User: How does this starting nanobody sit on its target, the bacterial arsenate reductase ArsC?

Target: MPSLSDLFKNDTNIPKPIDSKHEKGSLEESIPSSGKKRVLFICTGNSVRSQMAEALLKSLGAEHFEAYSAGITPAGVHRLTKQVMGEIGISMEGHQSQHVNEYADMDFDYVIPLCEVAALSCPDFPGSPHRINWYIDDPIRVFGDDERKLMAFRITRNILKNKIHTFIQENS

Nanobody: QVQLQESGGGLVQPGGSLRLSCAASGSTFSELDFGWYRQPPGKQREWVATINFFGVTKYADSVKGRFAISRDNAKNTVYLQMNDLKPEDTAVYYCNAADDRKVSWGQGTQVTVSS

Advisor: All structures and binding changes here come from computer prediction, not experiment. Numbering runs sequentially along each chain.

In CDR3, Asp100 forms a salt bridge with target Arg49 and hydrogen bonds with target Thr44 and the backbone of Glu116 and Val117. In CDR1, Asp33 bonds to target Thr73 and Arg141. CDR2 covers target Thr73 to Ala75, Ile140 and Arg141, while the framework meets target His99 and the N-terminal stretch.

User: Would you expect Phe53Val to destabilise the complex?

Advisor: No, predicted stability stays about level, so the start remains the baseline. The CDR2 ring lies against target Ile140 and Arg141, whereas valine finds no lasting partner. The binder shifts, and its Glu31 and Asp33 release target Arg141. The contacts don't explain why this costs so little.

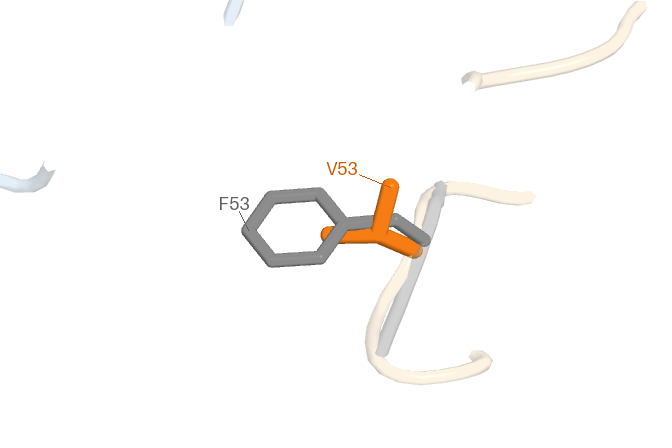
Phe53Val, with old side chain gray and new orange; target residues, blue in close-ups, are too distant to appear. Dashes in these pictures mark polar contacts in a single prediction; the description keeps to bonds found in a majority of the models.

User: Is Val103Gln better, worse or a tie?

Advisor: A predicted tie, and it isn't kept. This CDR3 valine only grazes target Val117. Glutamine hydrogen-bonds to target Ser121 in a shifted pose, perhaps merely replacing bonds to water.

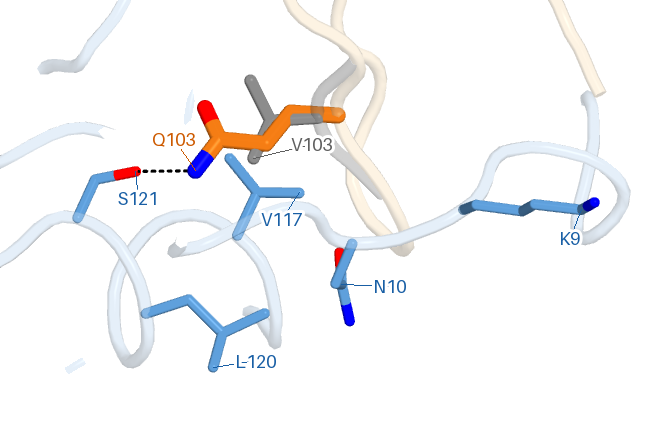
Val103Gln near target Val117, Leu120 and Ser121.

User: Does Asp33Ser improve binding?

Advisor: No, predicted binding is far worse. Serine still touches target Thr73, but loses the hydrogen bond to it and the salt bridge to target Arg141. The site appears to need aspartate's reach and charge.

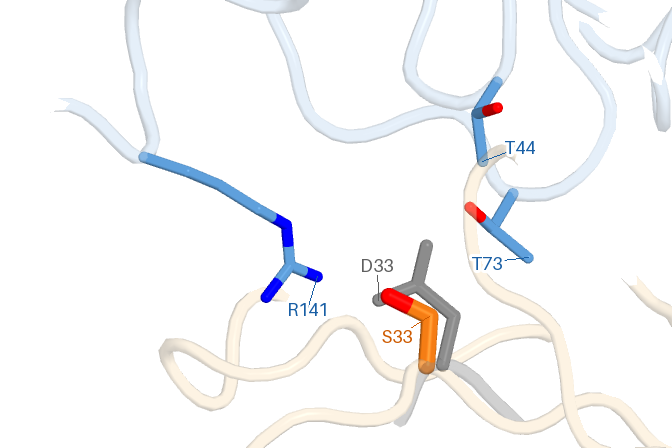
Asp33Ser with target Thr44, Thr73 and Arg141.

User: Could Lys58Ile boost affinity?

Advisor: No, it likely reduces it. The CDR2 lysine rests on target Pro74. Isoleucine adds target Ala75, and the binder resettles with further contacts at target Ile72 and Pro74. Those gains don't explain the decline, though a rigid, branched side chain may fit awkwardly here.

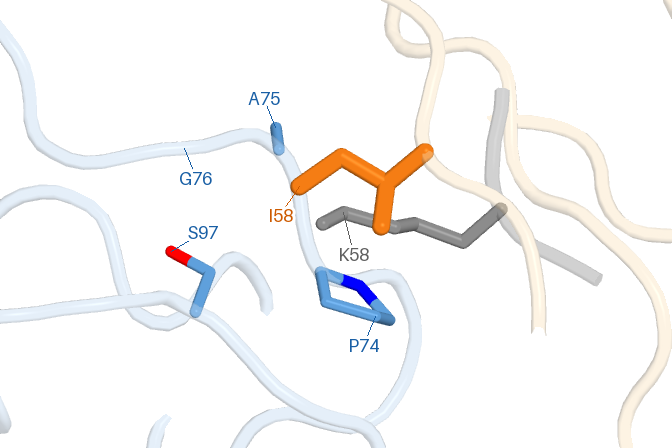
Lys58Ile beside target Pro74 and Ala75.

User: True or false: Phe34Trp+Phe53Asp+Arg101Phe binds less tightly than the baseline.

Advisor: True, and by a large predicted margin, with no reliable placement on the target. Beforehand, Phe34 brushes target Thr73, Phe53 covers target Ile140 and Arg141, and Arg101 skims target Glu116 and Val117. No single replacement can be blamed.

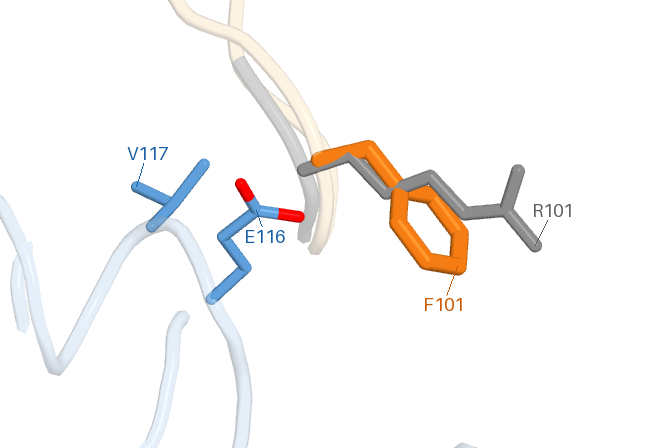
Arg101Phe near target Glu116 and Val117.

User: Would Thr50Val destabilise the complex?

Advisor: Yes, it is likely destabilised severely, and its arrangement becomes uncertain. This CDR2 threonine sits against target Thr73. Valine is nearly the same shape, which suggests that the missing hydroxyl matters.

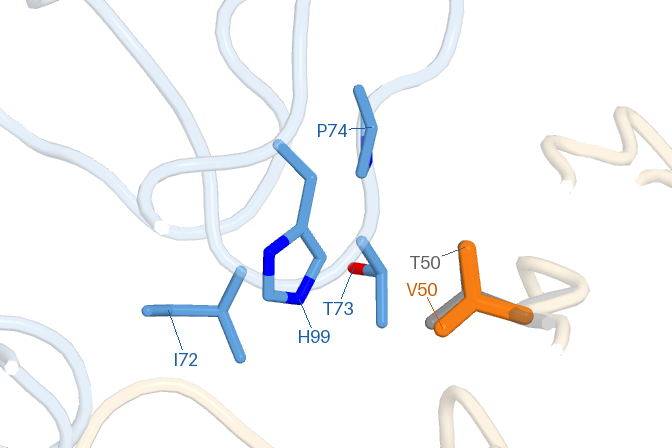
Thr50Val overlaid on the earlier pose, with target Ile72, Thr73, Pro74 and His99.

User: How would you tag Asp100Ser: better, worse or tie?

Advisor: Far worse, by prediction. Serine gives up the bonds to target Thr44, Arg49, Glu116 and Val117 and the contact with Cys115, only skimming Val117. Removing a negative charge near target Asp138 apparently cannot compensate.

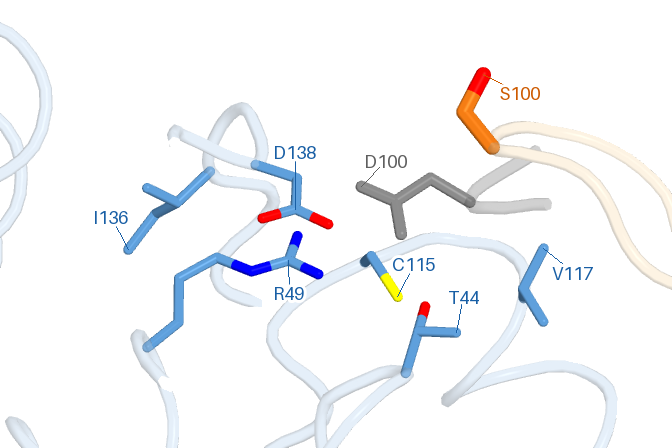
Asp100Ser with target Thr44, Arg49, Cys115 and Val117.

User: Does Asp100His improve binding?

Advisor: No, modelled binding falls steeply. Histidine makes only glancing contact with target Glu116 and Val117, and as the binder moves, its Asp33 loses the salt bridge to target Arg141. A bulky, mostly neutral ring seems unable to replace the carboxylate.

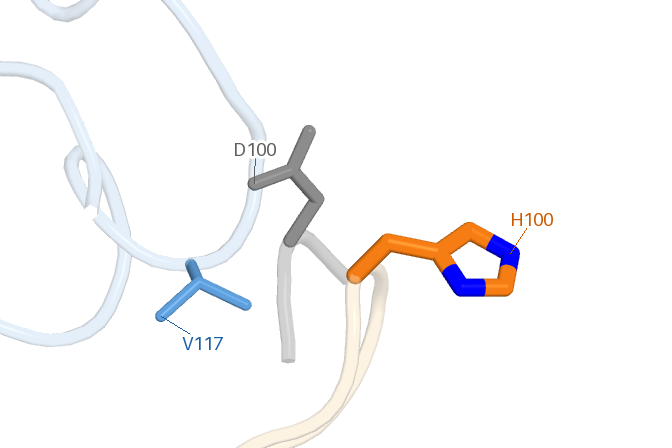
Asp100His beside target Val117.

User: Could Asp100Arg raise affinity?

Advisor: No, it likely lowers it. Arginine abandons the aspartate's network and leans against target Arg141. Its positive charge is presumably ill suited to target Arg49, although the contacts don't explain why the drop is milder than with serine or histidine.

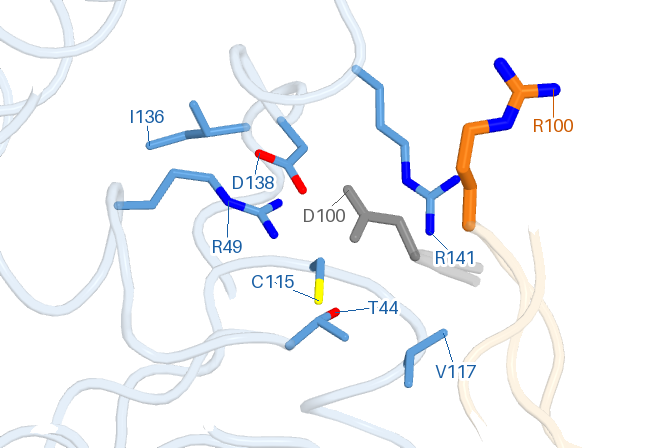
Asp100Arg among target Thr44, Arg49, Asp138 and Arg141.

User: True or false: Val103Ile binds less tightly than the baseline.

Advisor: False; it is predicted to bind more tightly and becomes the baseline. Where valine scarcely reaches target Val117, isoleucine nestles against both Val117 and Leu4. The extra carbon probably buries more hydrophobic surface.

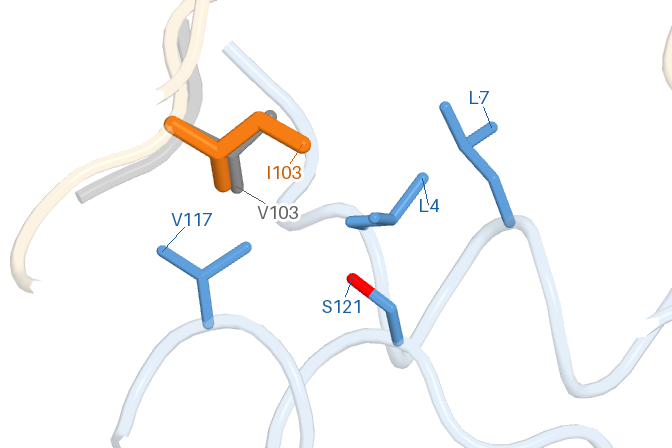
Val103Ile with target Leu4, Leu7, Val117 and Ser121.

User: Would you expect Phe54Tyr to destabilise the complex?

Advisor: No, the complex is likely stabilised, and the replacement joins the baseline. Both CDR2 rings lie against target Ile140, while the pose adjusts and binder Trp105 leaves target Leu7. Tyrosine's hydroxyl shows no new bond, so the contacts leave the gain unexplained.

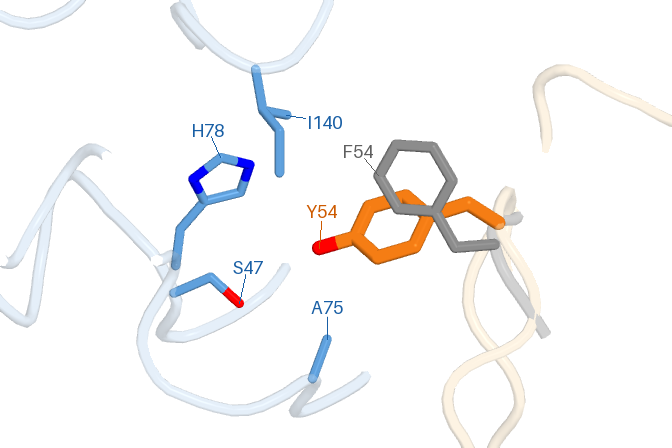
Phe54Tyr near target Ser47, Ala75, His78 and Ile140.

User: Better, worse or tie for Lys102Ser?

Advisor: A computed tie, leaving the baseline unchanged. Either CDR3 residue only brushes target Val117, so lysine's charge seems dispensable. Binder Trp47 gains a contact with target Asn101, without evident benefit.

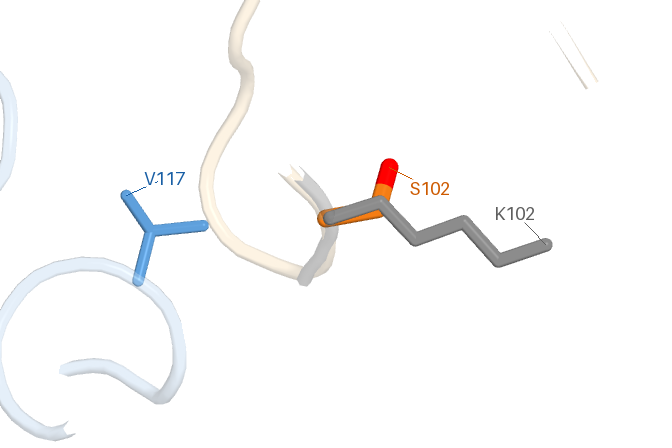
Lys102Ser beside target Val117.

User: Does Asp100Pro improve binding?

Advisor: No, it is predicted to be much worse. Proline keeps a backbone hydrogen bond to target Val117 and touches Arg141, but loses target Thr44, Arg49, Cys115 and Glu116. It lacks both a carboxylate and a backbone NH, which probably undoes the anchor.

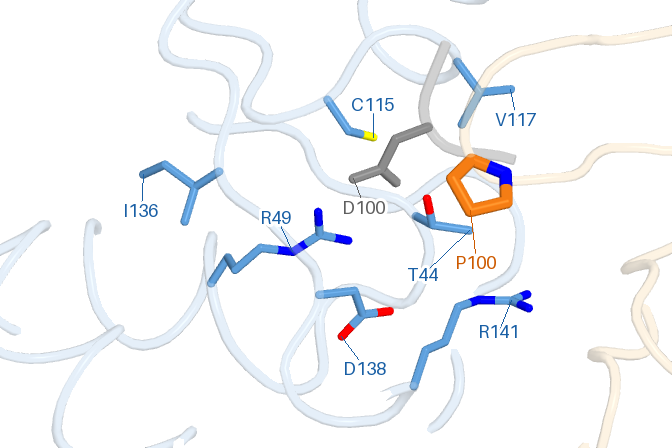
Asp100Pro with target Thr44, Arg49, Val117 and Arg141.

User: Could Asn52Ser+Tyr54Arg+Asp99Thr boost affinity?

Advisor: No, binding likely stays level, and none is kept. Arg54 retains target Ile140 and adds hydrogen bonds to target Ser47 and the Ala75 backbone. However, Ser52 contacts target Ala75 less than asparagine does, and binder Asp33 loses its hydrogen bond to target Thr73. Position 99 stays marginal. Gains and losses may cancel.

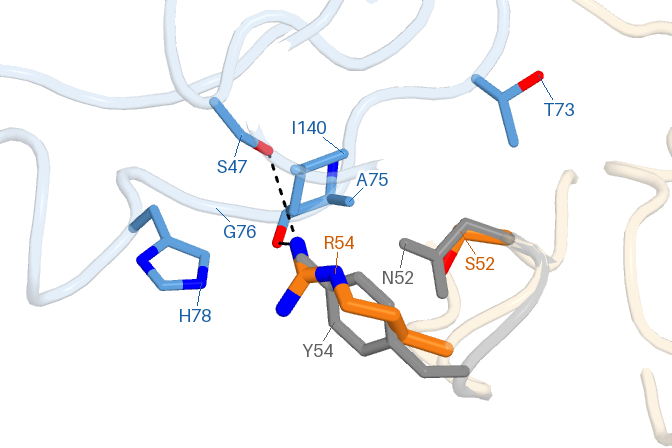
Tyr54Arg and Asn52Ser with target Ser47, Thr73, Ala75 and Ile140.

User: True or false: Lys58Ala+Ala98Val+Lys102Ser binds less tightly than the baseline.

Advisor: False; predicted binding is tighter, and all three enter the baseline. In CDR3, Val98 fits against target Ile72 and Val117, where alanine only grazes Val117. Ala58 keeps target Pro74, and Ser102 remains peripheral. Added hydrophobic contact is a plausible cause, but this variant cannot apportion credit.

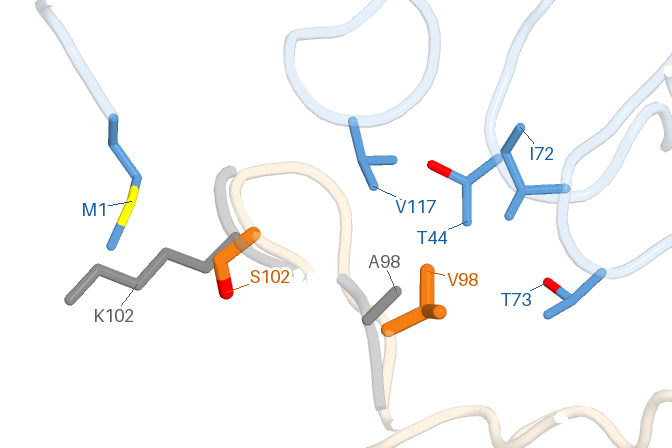
Ala98Val and Lys102Ser near target Ile72, Thr73 and Val117.

User: Would Thr50Ser destabilise the complex?

Advisor: No, stability likely stays the same, and threonine is retained. Serine still meets target Thr73 in a shifted pose. Alongside the valine result on an earlier baseline, this suggests the hydroxyl matters more than the methyl, though no hydrogen bond to the target appears.

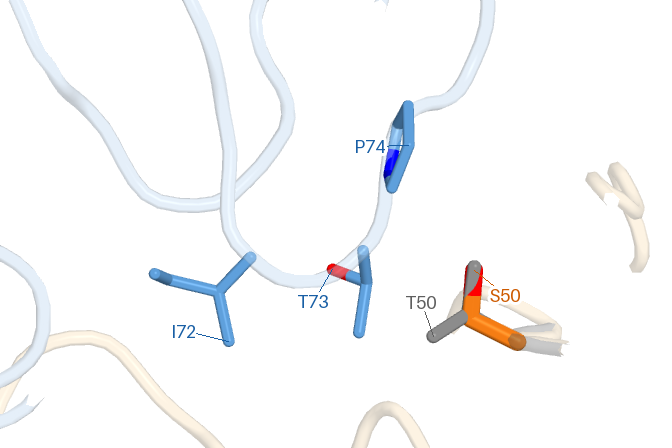
Thr50Ser with target Ile72, Thr73 and Pro74.

User: Tag Phe53Gly as better, worse or tie.

Advisor: Worse, in the prediction. Contact with target Ile140 and Arg141 disappears, binder Asp33 loses its salt bridge, and binder Asn52 leaves target Ala75. Valine also sheds the ring's contacts yet ties on an earlier baseline, so glycine's flexibility may be the added cost.

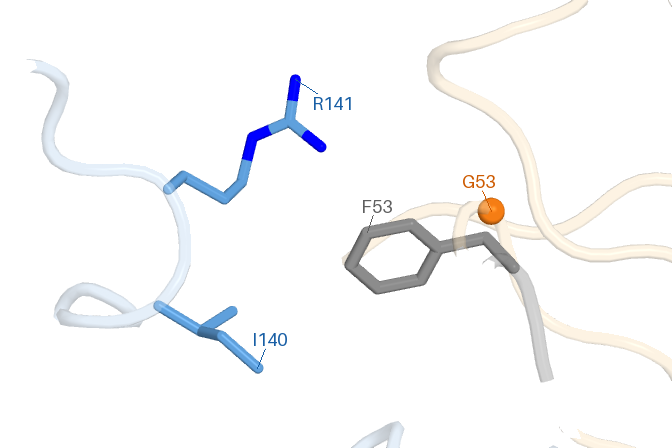
Phe53Gly beside target Ile140 and Arg141.

User: Does Val98Gly improve binding?

Advisor: No, expected binding is worse. Glycine cannot reach target Ile72 or Val117, and binder Asn52 loses target Ala75. This supports a hydrophobic role for valine, though it doesn't test valine against the original alanine.

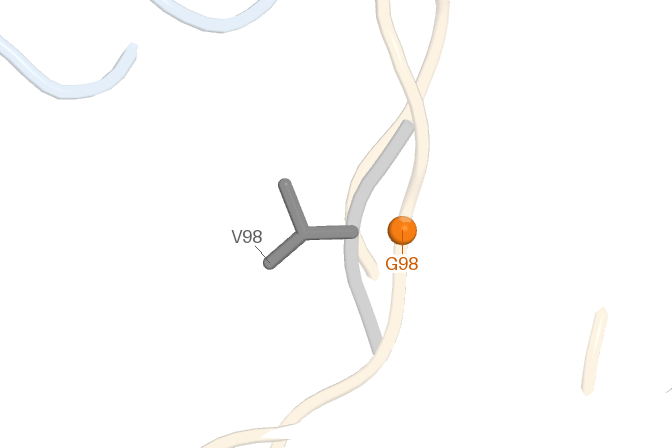
Val98Gly, with no target residue near enough to show.

User: Which design comes out best, and what does this target want?

Advisor: The best carries Phe54Tyr+Lys58Ala+Ala98Val+Lys102Ser+Val103Ile. It has a confidently modelled interface and is predicted to bind far better than the start.

Final sequence: QVQLQESGGGLVQPGGSLRLSCAASGSTFSELDFGWYRQPPGKQREWVATINFYGVTAYADSVKGRFAISRDNAKNTVYLQMNDLKPEDTAVYYCNAVDDRSISWGQGTQVTVSS

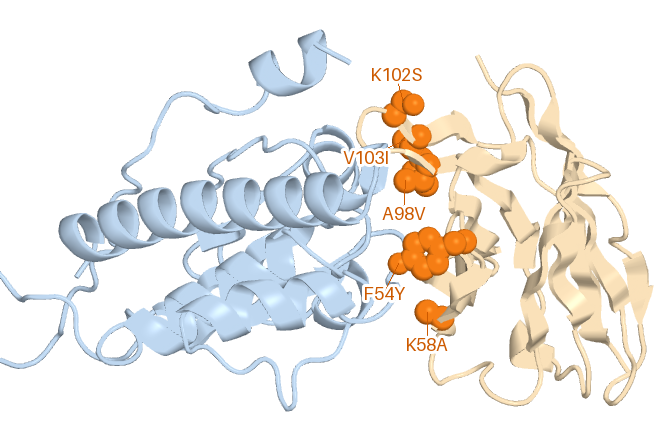
The final complex, target pale blue and binder pale orange, with changed side chains as orange spheres.

The predictions favor two aspartate anchors on the binder: Asp100 at target Thr44 and Arg49, and Asp33 at target Thr73 and Arg141. They also favor a small hydroxyl-bearing residue at binder position 50, against target Thr73.

Around that polar core, they favor valine at 98 against target Ile72 and Val117, and tyrosine at 54 on target Ile140, with Phe53 alongside, though valine is tolerated there. Isoleucine helps at 103, although its contacts don't persist in the final model. Alanine is compatible with position 58, and 102 accepts lysine or serine.

They disfavor replacing either anchor, valine at 50, isoleucine at 58, and glycine at 53 or 98.